The target is a Retrotransposon Copia-like N-terminal domain-containing protein from Mesangiospermae.

Target sequence: MIEPSSPLYLHPSDNPGATITTCVFNGENYDMWEKAVKNALRAKNKLGIIDGTVNKPKGEDGNELNAWEACNSMIISWMFNVIDKSLHSSVAYALTAKDMWEDLKERYAVGNAPRVHQLRSEIVNLKQEGMTVAAYYAKRVFLG

Starting minibinder sequence: SSSEEEAEANARAIVEIREALKDYRRLYRRAVRRQGPDSPAAQAYLYLIKIVEKVLEEALAKQ

Backbone model:
């Protein structure tokens, strides 16, 4: 039994098709989308599932694990509803709401832009030498 | 080449999407058994199954 005040409680009115914010992520508006989603999840007492303060319980078949898995799936559903459809394939394989959240943060948060530019420069240099991105990664793994 | 990169990414996506569907279908059946088909848990799993099935269909079409 999950108490209504618990971050793992799902209200009977909770619905996976709901639009939790009007801010739809389009690949260009991460900062605004991040704030909108955080605010919506906080209002539903669900922010802890993506920020790491409410972890997956370690037991199988327990009430708490079942509740966590349901909340995790509900949050993934809510995030899909506010991500542009063209981007769904890039996140569809996320196993948890937290992984989905952290993957988008890594790819689109402004503070990662300098690192992305450096990596792209390395790829361009290898393409001048006739390597693909896949061959680049294979070479890095092989050589250690 | 970008064509080789797309093919490798698509193949990886298909594998992971199938694993996610397997998990969501199992969780859906459990939620229906424990709480009923109209429960928030069962509805969430069913919704995700529908989205992910469509994504899988699109990924398979690209092979």
């Amino acid at each position: 039994m999950i108490e209504p005040s618990s971050p793992l409680y799902l209200h009977p009115s909770d619905n996976p098709g709901a639009t939790i914010t009007t801010c739809v992520f389009n690949g260009e508006n991460y900062d605004m989308w991040e704030k909108a989603v955080k605010n919506a999840l906080r209002a539903k007492n669900k922010l802890g599932i993506i920020d790491g303060t409410v972890n997956k319980p370690k037991g199988e078949d327990g009430n708490e694990l079942n509740a966590w898995e349901a909340c995790n799936s509900m949050i993934i559903s809510w995030m899909f509803n506010v991500i542009d459809k063209s981007l769904h394939s890039s996140v569809a394989y996320a196993l948890t709401a937290k992984d989905m959240w952290e993957d988008l943060k890594e790819r689109y948060a402004v503070g990662n832009a300098p690192r992305v530019h450096q990596l792209r420069s390395e790829i361009v240099n290898l393409k001048q030498e006739g390597m693909t991105v896949a061959a680049y990664y294979a070479k890095r793994v092989f050589l250690g | 080449s970008s064509s080789e990169e797309e093919a490798e990414a698509n193949a990886r996506a298909i594998v992971e999407i199938r694993e996610a569907l397997k998990d969501y279908r199992r969780l859906y059946r459990r939620a229906v058994r424990r709480q009923g088909p109209d429960s928030p848990a069962a509805q969430a799993y069913l919704y995700l199954i529908k989205i992910v099935e469509k994504v899988l269909e699109e990924a398979l079409a690209k092979q």

All structures and effects on binding described here are computed predictions, presumably reasonable but not measured.

## Trial 1: position 41

The first mutation is A to I at position 41, in binder helix 2, where alanine only grazes target A70. With it in place, the binder is predicted to underperform the baseline, here the starting design. The variant cannot be placed reliably on the target, so contacts offer no explanation, though a branched side chain may be too bulky here.

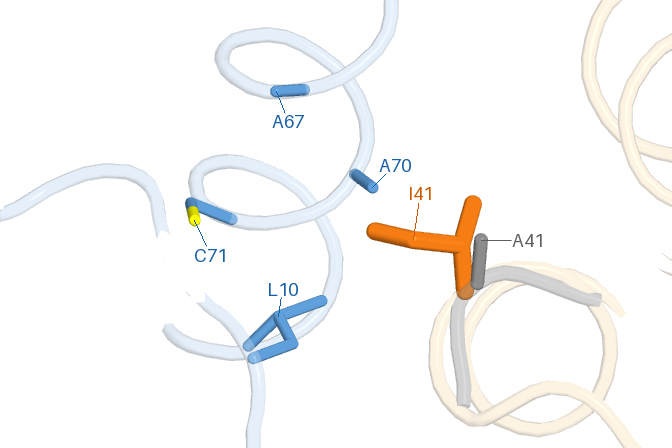
A to I at position 41, overlaid on the baseline pose near target L10 and A70, with the old side chain gray, the new one orange and target residues blue. Throughout, dashed lines are the polar contacts of just the one model drawn; the text follows the consensus of the predictions, so the two can differ.

## Trial 2: positions 13 and 47

This trial combines A to L at position 13 with Y to F at position 47. Binder A13, in helix 1, has no stable target contact, while Y47 lies against target P16, G17, S77 and N81 and hydrogen-bonds to N81. Should both mutations be made, recognition of the target is expected to deteriorate. No dependable binding arrangement emerges, and neither mutation can be singled out.

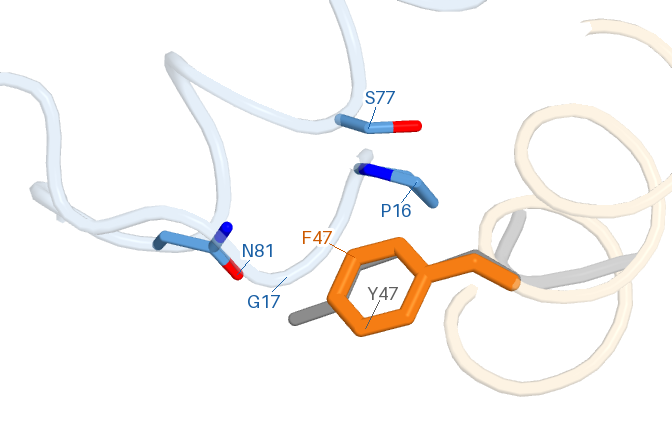
Y to F at position 47, overlaid on the baseline pose beside target P16, G17, S77 and N81.

## Trial 3: positions 47 and 48

Y to F at position 47 now accompanies L to N at position 48. Binder Y47 covers the patch around target P16 and N81, and its neighbor L48 touches target S73, I76, S77 and F80. The modelled interface is far better than the baseline's, and both mutations are carried forward.

Binder F47 keeps the ring's packing without the hydrogen bond. N48 still touches target I76, S77 and F80, and hydrogen-bonds to S77 and the S73 backbone. Binder Q35 and I51 also gain contacts with target N66 and H88, respectively. Since phenylalanine also features in the unfavorable trial 2, a short amide suiting these serines is a plausible explanation, although it is not tested alone.

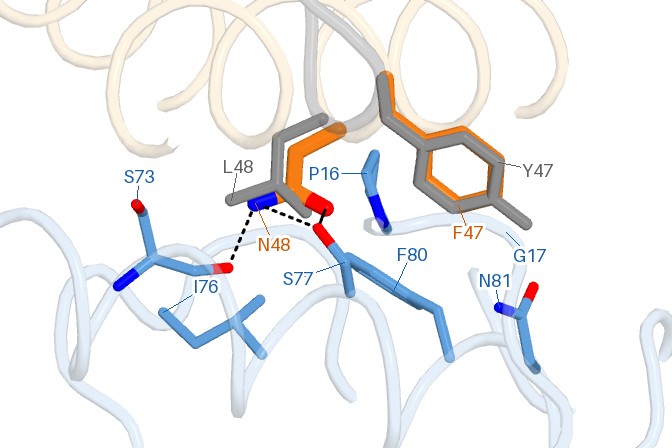
Y to F at position 47 and L to N at position 48, with target P16, S73, S77, F80 and N81.

## Trial 4: positions 24 and 47

The mutations are Y to R at position 24 and F to G at position 47. Binder Y24 hydrogen-bonds to the backbone of target A94 and touches L95, while F47 covers target P16, G17, S77 and N81. The variant is predicted to associate far less readily than the baseline.

Binder R24 bonds to the backbone of target A92 and A94, but G47 makes no lasting contact, and N48 loses its packing against target S77 and F80. Replacing the ring with flexible glycine probably costs both packing and helix stability, though arginine may contribute.

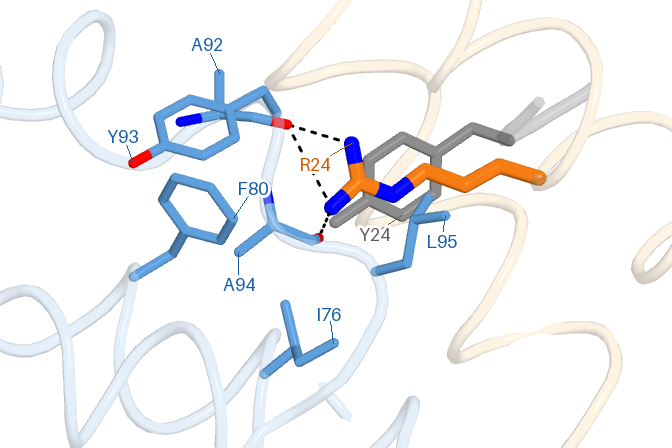
Y to R at position 24, with target A92, Y93, A94 and L95.

## Trial 5: position 51

The mutation I to S at position 51 replaces a side chain resting on target F80 and H88. If it is introduced, binding is predicted to weaken sharply. Serine still touches target F80, but binder N48 no longer does. A small polar residue probably covers this aromatic ring poorly.

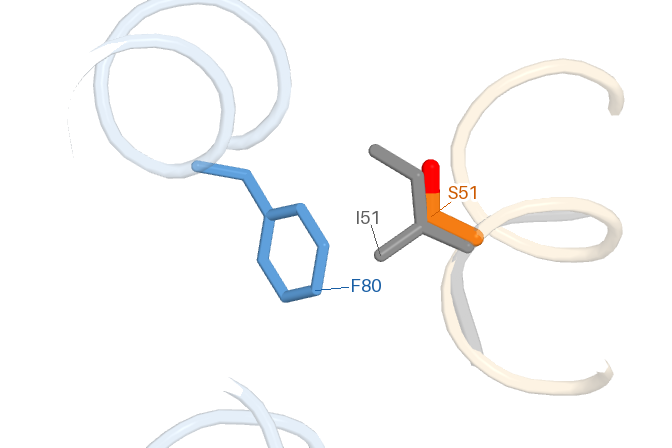
I to S at position 51 beside target F80, with the baseline binder overlaid on the new pose.

## Trial 6: positions 41 and 47

A to I at position 41 is paired with F to S at position 47. Binder A41 now sits against target A70, and F47 against the P16 and N81 patch. With both in place, the binder is expected to fall far short of the baseline. Its placement is unresolved, but the isoleucine, already unfavorable alone, may compound the loss of the ring.

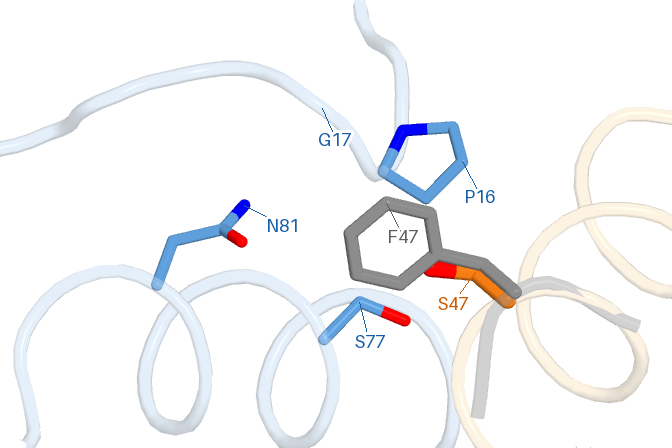
F to S at position 47, overlaid on the baseline pose beside target P16, G17, S77 and N81.

## Trial 7: positions 44 and 47

This trial makes A to F at position 44 and F to Y at position 47. Binder A44 lies against target S73 and M74, with its backbone bonded to target S77, which F47 also touches. Should both be made, predicted recognition deteriorates greatly. No reliable complex is obtained. Because tyrosine fits at position 47 in the starting design, crowding at position 44 is the likelier cause.

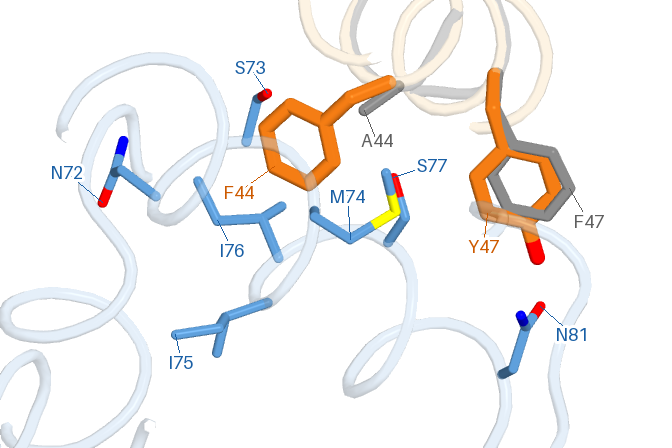
A to F at position 44 and F to Y at position 47, overlaid on the baseline pose near target S73, M74, S77 and N81.

## Trial 8: position 48

N to H at position 48 replaces the amide that bonds to target S77 and the S73 backbone. The computed interface is worse than the baseline's. Histidine bonds to target S73 and touches I76, but leaves S77 and F80. The binder shifts, gaining contacts with target L10, P12 and E69 while losing some with Y93 and L95. The larger ring probably cannot reproduce the amide's geometry.

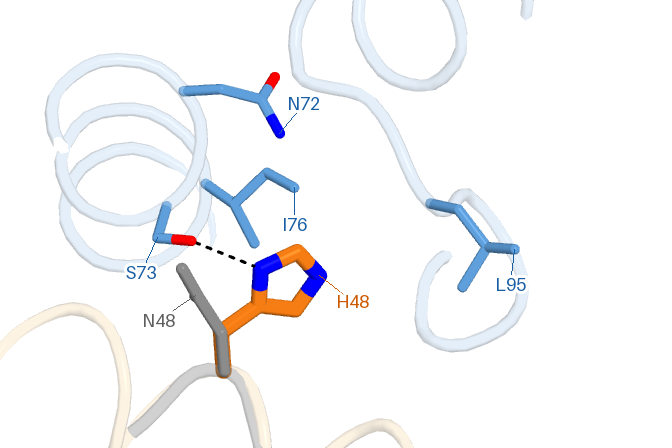
N to H at position 48 near target S73 and I76, with the baseline binder overlaid on the new pose.

## Trial 9: positions 24 and 47

Y to V at position 24 comes with F to S at position 47. The original rings meet target A94 and L95, and the P16 and N81 patch, respectively. This variant is modelled as associating much less readily than the baseline.

Binder V24 has no persistent contact, S47 touches target P16 and bonds to S77, and the binder moves on the target. The new hydrogen bond apparently cannot compensate for removing both aromatic side chains.

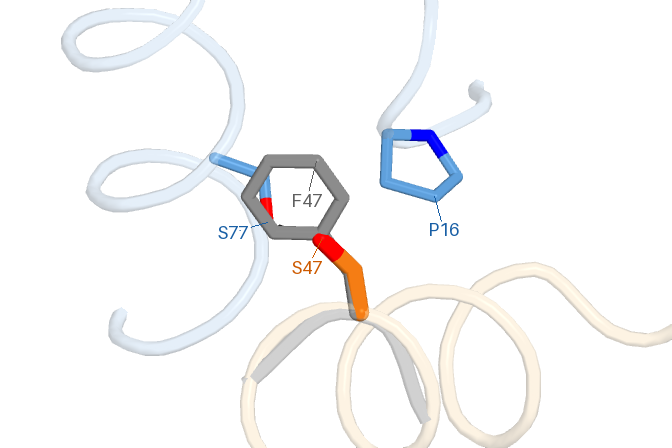
F to S at position 47 near target P16 and S77, with the baseline binder overlaid on the new pose.

## Trial 10: positions 37 and 48

The mutations are P to E at position 37 and N to Q at position 48. Binder P37 is a loop residue without a stable target partner, whereas N48 bonds to target S73 and S77. If both are introduced, binding is expected to weaken greatly.

Binder E37 remains unengaged, and Q48 touches only target I76, with no hydrogen bonds. The extra methylene probably misplaces the amide, although losing proline could also loosen the loop.

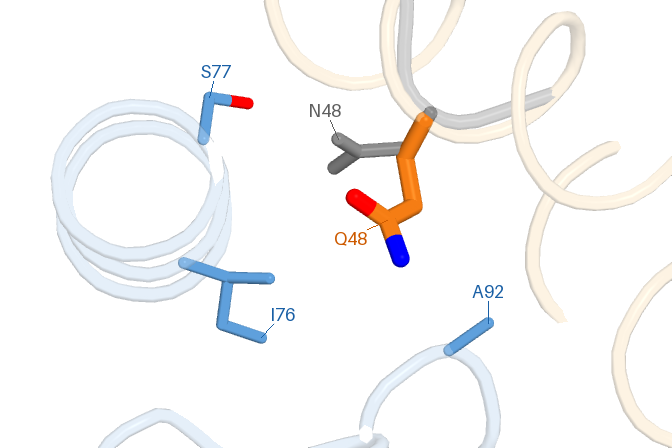
N to Q at position 48 near target I76 and S77, with the baseline binder overlaid on the new pose.

## Trial 11: position 52

V to F at position 52 enlarges a residue that contacts target A92. With this mutation, the binder is predicted to underperform the baseline. Phenylalanine reaches target F80 instead, while binder N48 loses its own contact with that ring. Contacts gained at target L10, P12 and Y93 do not appear to compensate, suggesting that the added bulk disturbs the central packing.

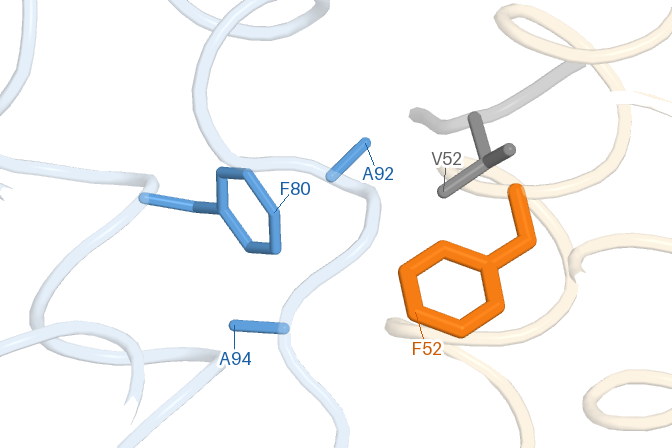
V to F at position 52, with target F80, A92 and A94.

## Trial 12: positions 48 and 55

N to Q at position 48 is combined with V to Q at position 55. Binder N48 bonds to target S73 and S77, and V55 rests on target H88, S89 and A92. Should both be made, recognition is expected to deteriorate severely.

The binder repositions, leaving Q48 against target L10 and Q55 without a steady partner, and helix 1 loses contacts with target A94 and L95. As in trial 10, the longer amide seems unable to hold the serines, though its effect is not isolated.

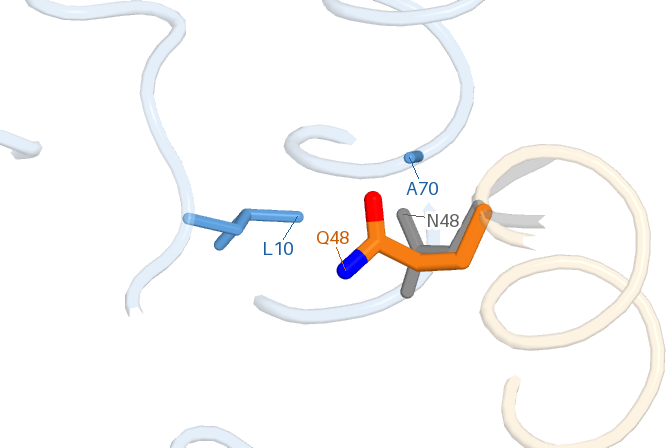
N to Q at position 48 near target L10 and A70, with the baseline binder overlaid on the new pose.

## Trial 13: positions 47 and 55

F to K at position 47 accompanies V to Q at position 55, altering the residues on the target's P16 and N81 patch and its H88, S89 and A92 patch. The predicted interface is far worse than the baseline's. Binder K47 touches target P16 and bonds to S77 and N81, while Q55 retains only target H88. Polar bonds from a flexible lysine are probably a poor substitute for ring packing, though glutamine may share the cost.

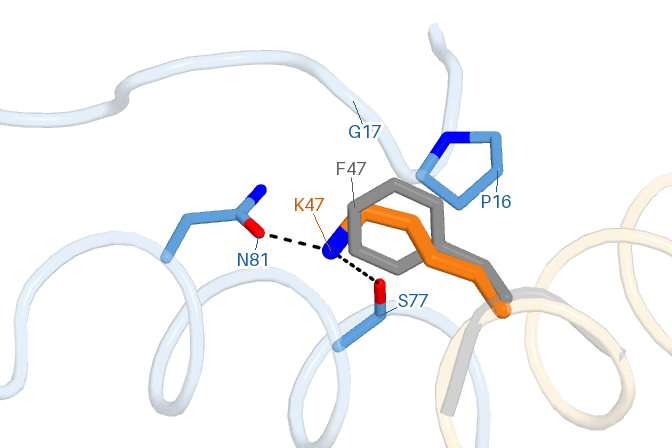
F to K at position 47 near target P16, S77 and N81, with the baseline binder overlaid on the new pose.

## Trial 14: positions 48 and 51

This trial makes N to Y at position 48 and I to W at position 51. Both original residues touch target F80, and the asparagine also bonds to target S73 and S77. The variant is expected to associate far less readily than the baseline. Its binding geometry is uncertain, but two large rings a helical turn apart may overfill the space around target F80.

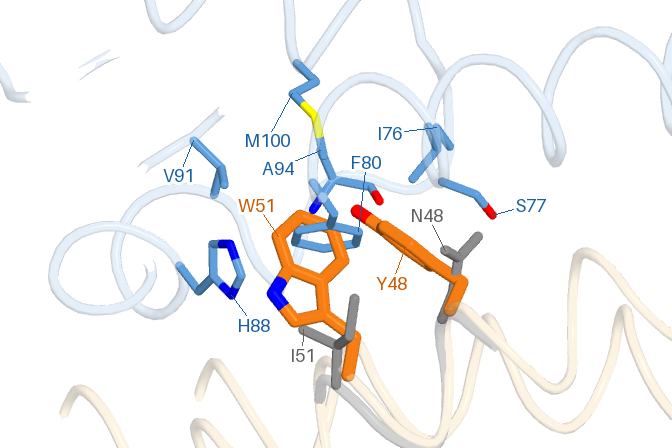
N to Y at position 48 and I to W at position 51, overlaid on the baseline pose near target I76, S77, F80 and H88.

## Trial 15: position 55

V to Q at position 55 is made alone, replacing the valine on target H88, S89 and A92. If it is introduced, predicted binding stays about the same, and the baseline keeps valine. Glutamine gives up target A92 but retains H88 and S89 and bonds to the S89 backbone, apparently an even trade. This points to positions 48 and 47 as the main liabilities in trials 12 and 13.

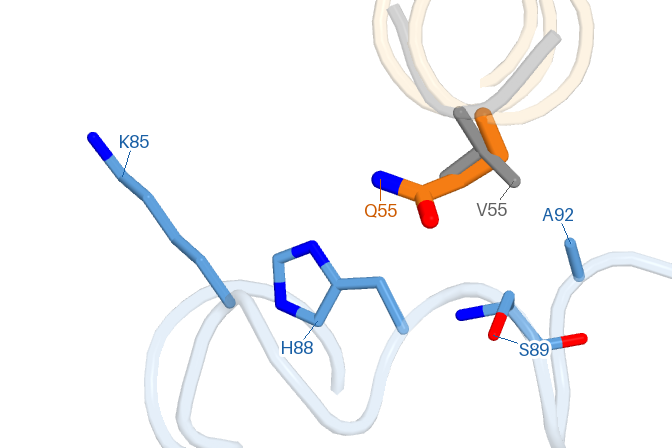
V to Q at position 55, with target K85, H88, S89 and A92.

## Trial 16: position 35

Q to V at position 35 changes a residue near the end of binder helix 1 that touches target N66. With valine in place, the binder is predicted to perform far below the baseline. That contact disappears, while binder Y45 gains a bond to the backbone of target E69. These changes hardly explain so large an effect; branched valine may distort the end of the helix.

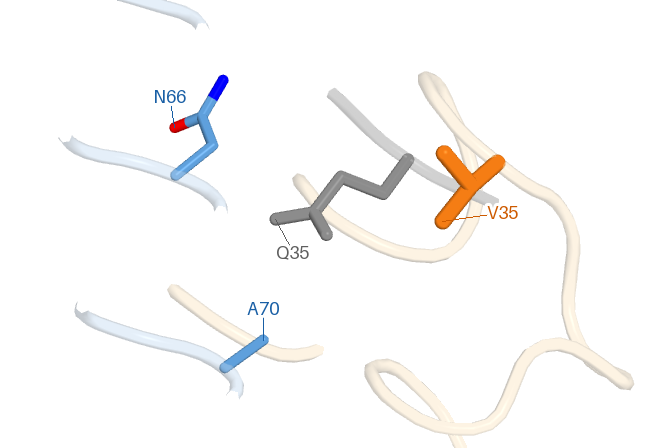
Q to V at position 35, with target N66 and A70.

## Trial 17: positions 13 and 43

A to L at position 13 is paired with Q to K at position 43. Binder A13 has no consistent target contact, and Q43 lies on target P16. Should both be made, recognition is predicted to improve, and the pair enters the baseline.

Binder L13 only brushes target S89 and Y93, and K43 stays on target P16. Binder R30, P40 and Y45 gain contacts with target N66, P12 and E69, respectively, while binder Y24 and Q35 lose theirs. The benefit may come from a subtle reseating and cannot be assigned to either mutation.

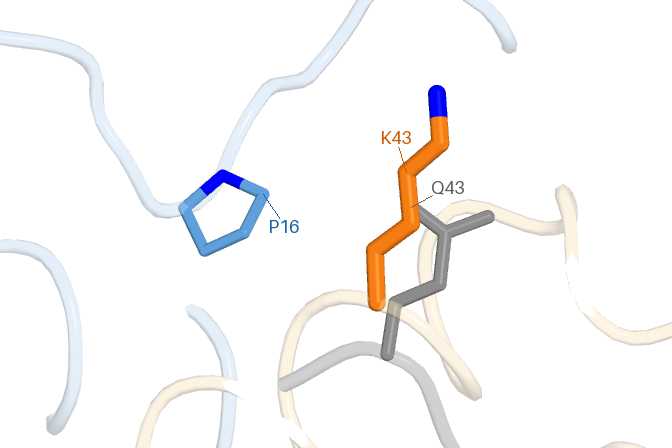
Q to K at position 43, with target P16.

## Trial 18: position 17

I to L at position 17 alters a helix 1 residue lying against target A92 and Y93. The variant is predicted to associate more readily than the baseline and is retained. Leucine keeps the same partners. Binder P40 gains contact with target L10 and N48 gains a bond to target S77, while I51 leaves target H88. Leucine's greater helix propensity or different shape may help the binder settle.

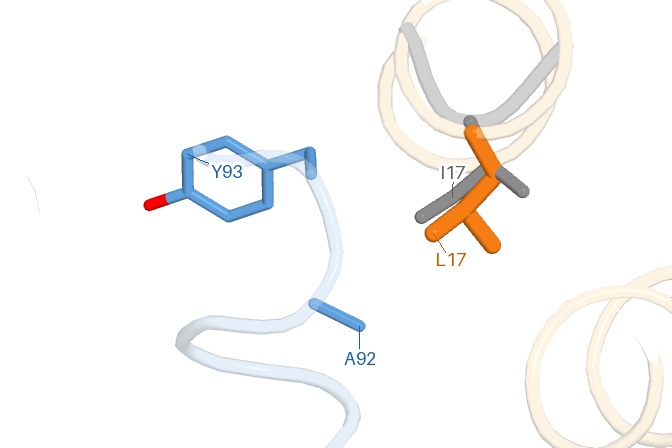
I to L at position 17, with target A92 and Y93.

## Final design and target preferences

The best design is that of trial 18, predicted to bind far better than the start. It carries A to L at position 13, I to L at position 17, Q to K at position 43, Y to F at position 47 and L to N at position 48.

Final sequence: SSSEEEAEANARLIVELREALKDYRRLYRRAVRRQGPDSPAAKAYLFNIKIVEKVLEEALAKQ

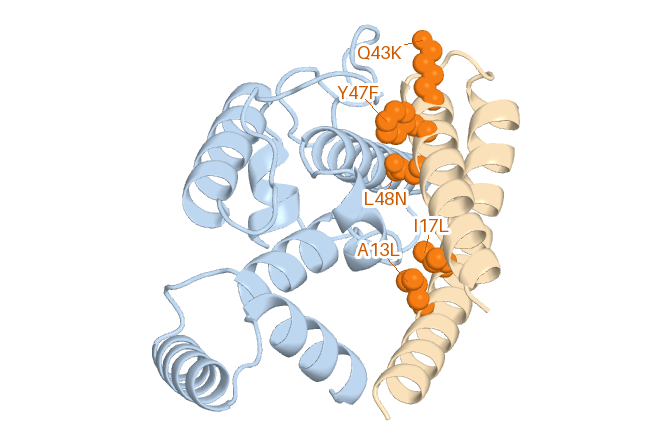
The final complex, with the target pale blue, the binder pale orange and side chains that differ from the start as orange spheres.

The predictions favor an interface centered on binder helix 2. Position 47 suits an aromatic ring over target P16, G17, S77 and N81, with phenylalanine favored alongside asparagine at position 48, whose short amide bonds to target S73 and S77. Position 51 suits an aliphatic side chain against target F80. Alanine is favored at positions 41 and 44 and valine at 52, while position 55 accepts valine or glutamine.

On helix 1, the predictions favor leucine at position 17 against target A92 and Y93, glutamine at 35, and leucine at 13 in combination with lysine at 43 on helix 2. Binder R30 forms a salt bridge with target E69, and binder Y45 bonds to the nearby target backbone, although neither is tested by mutation.

The changes to avoid, according to the predictions, are added bulk at positions 41, 44 and 52, side chains larger than asparagine at 48, small or flexible replacements for the ring at 47, serine at 51 and valine at 35. The evidence for positions 44 and 47 comes only from paired mutations.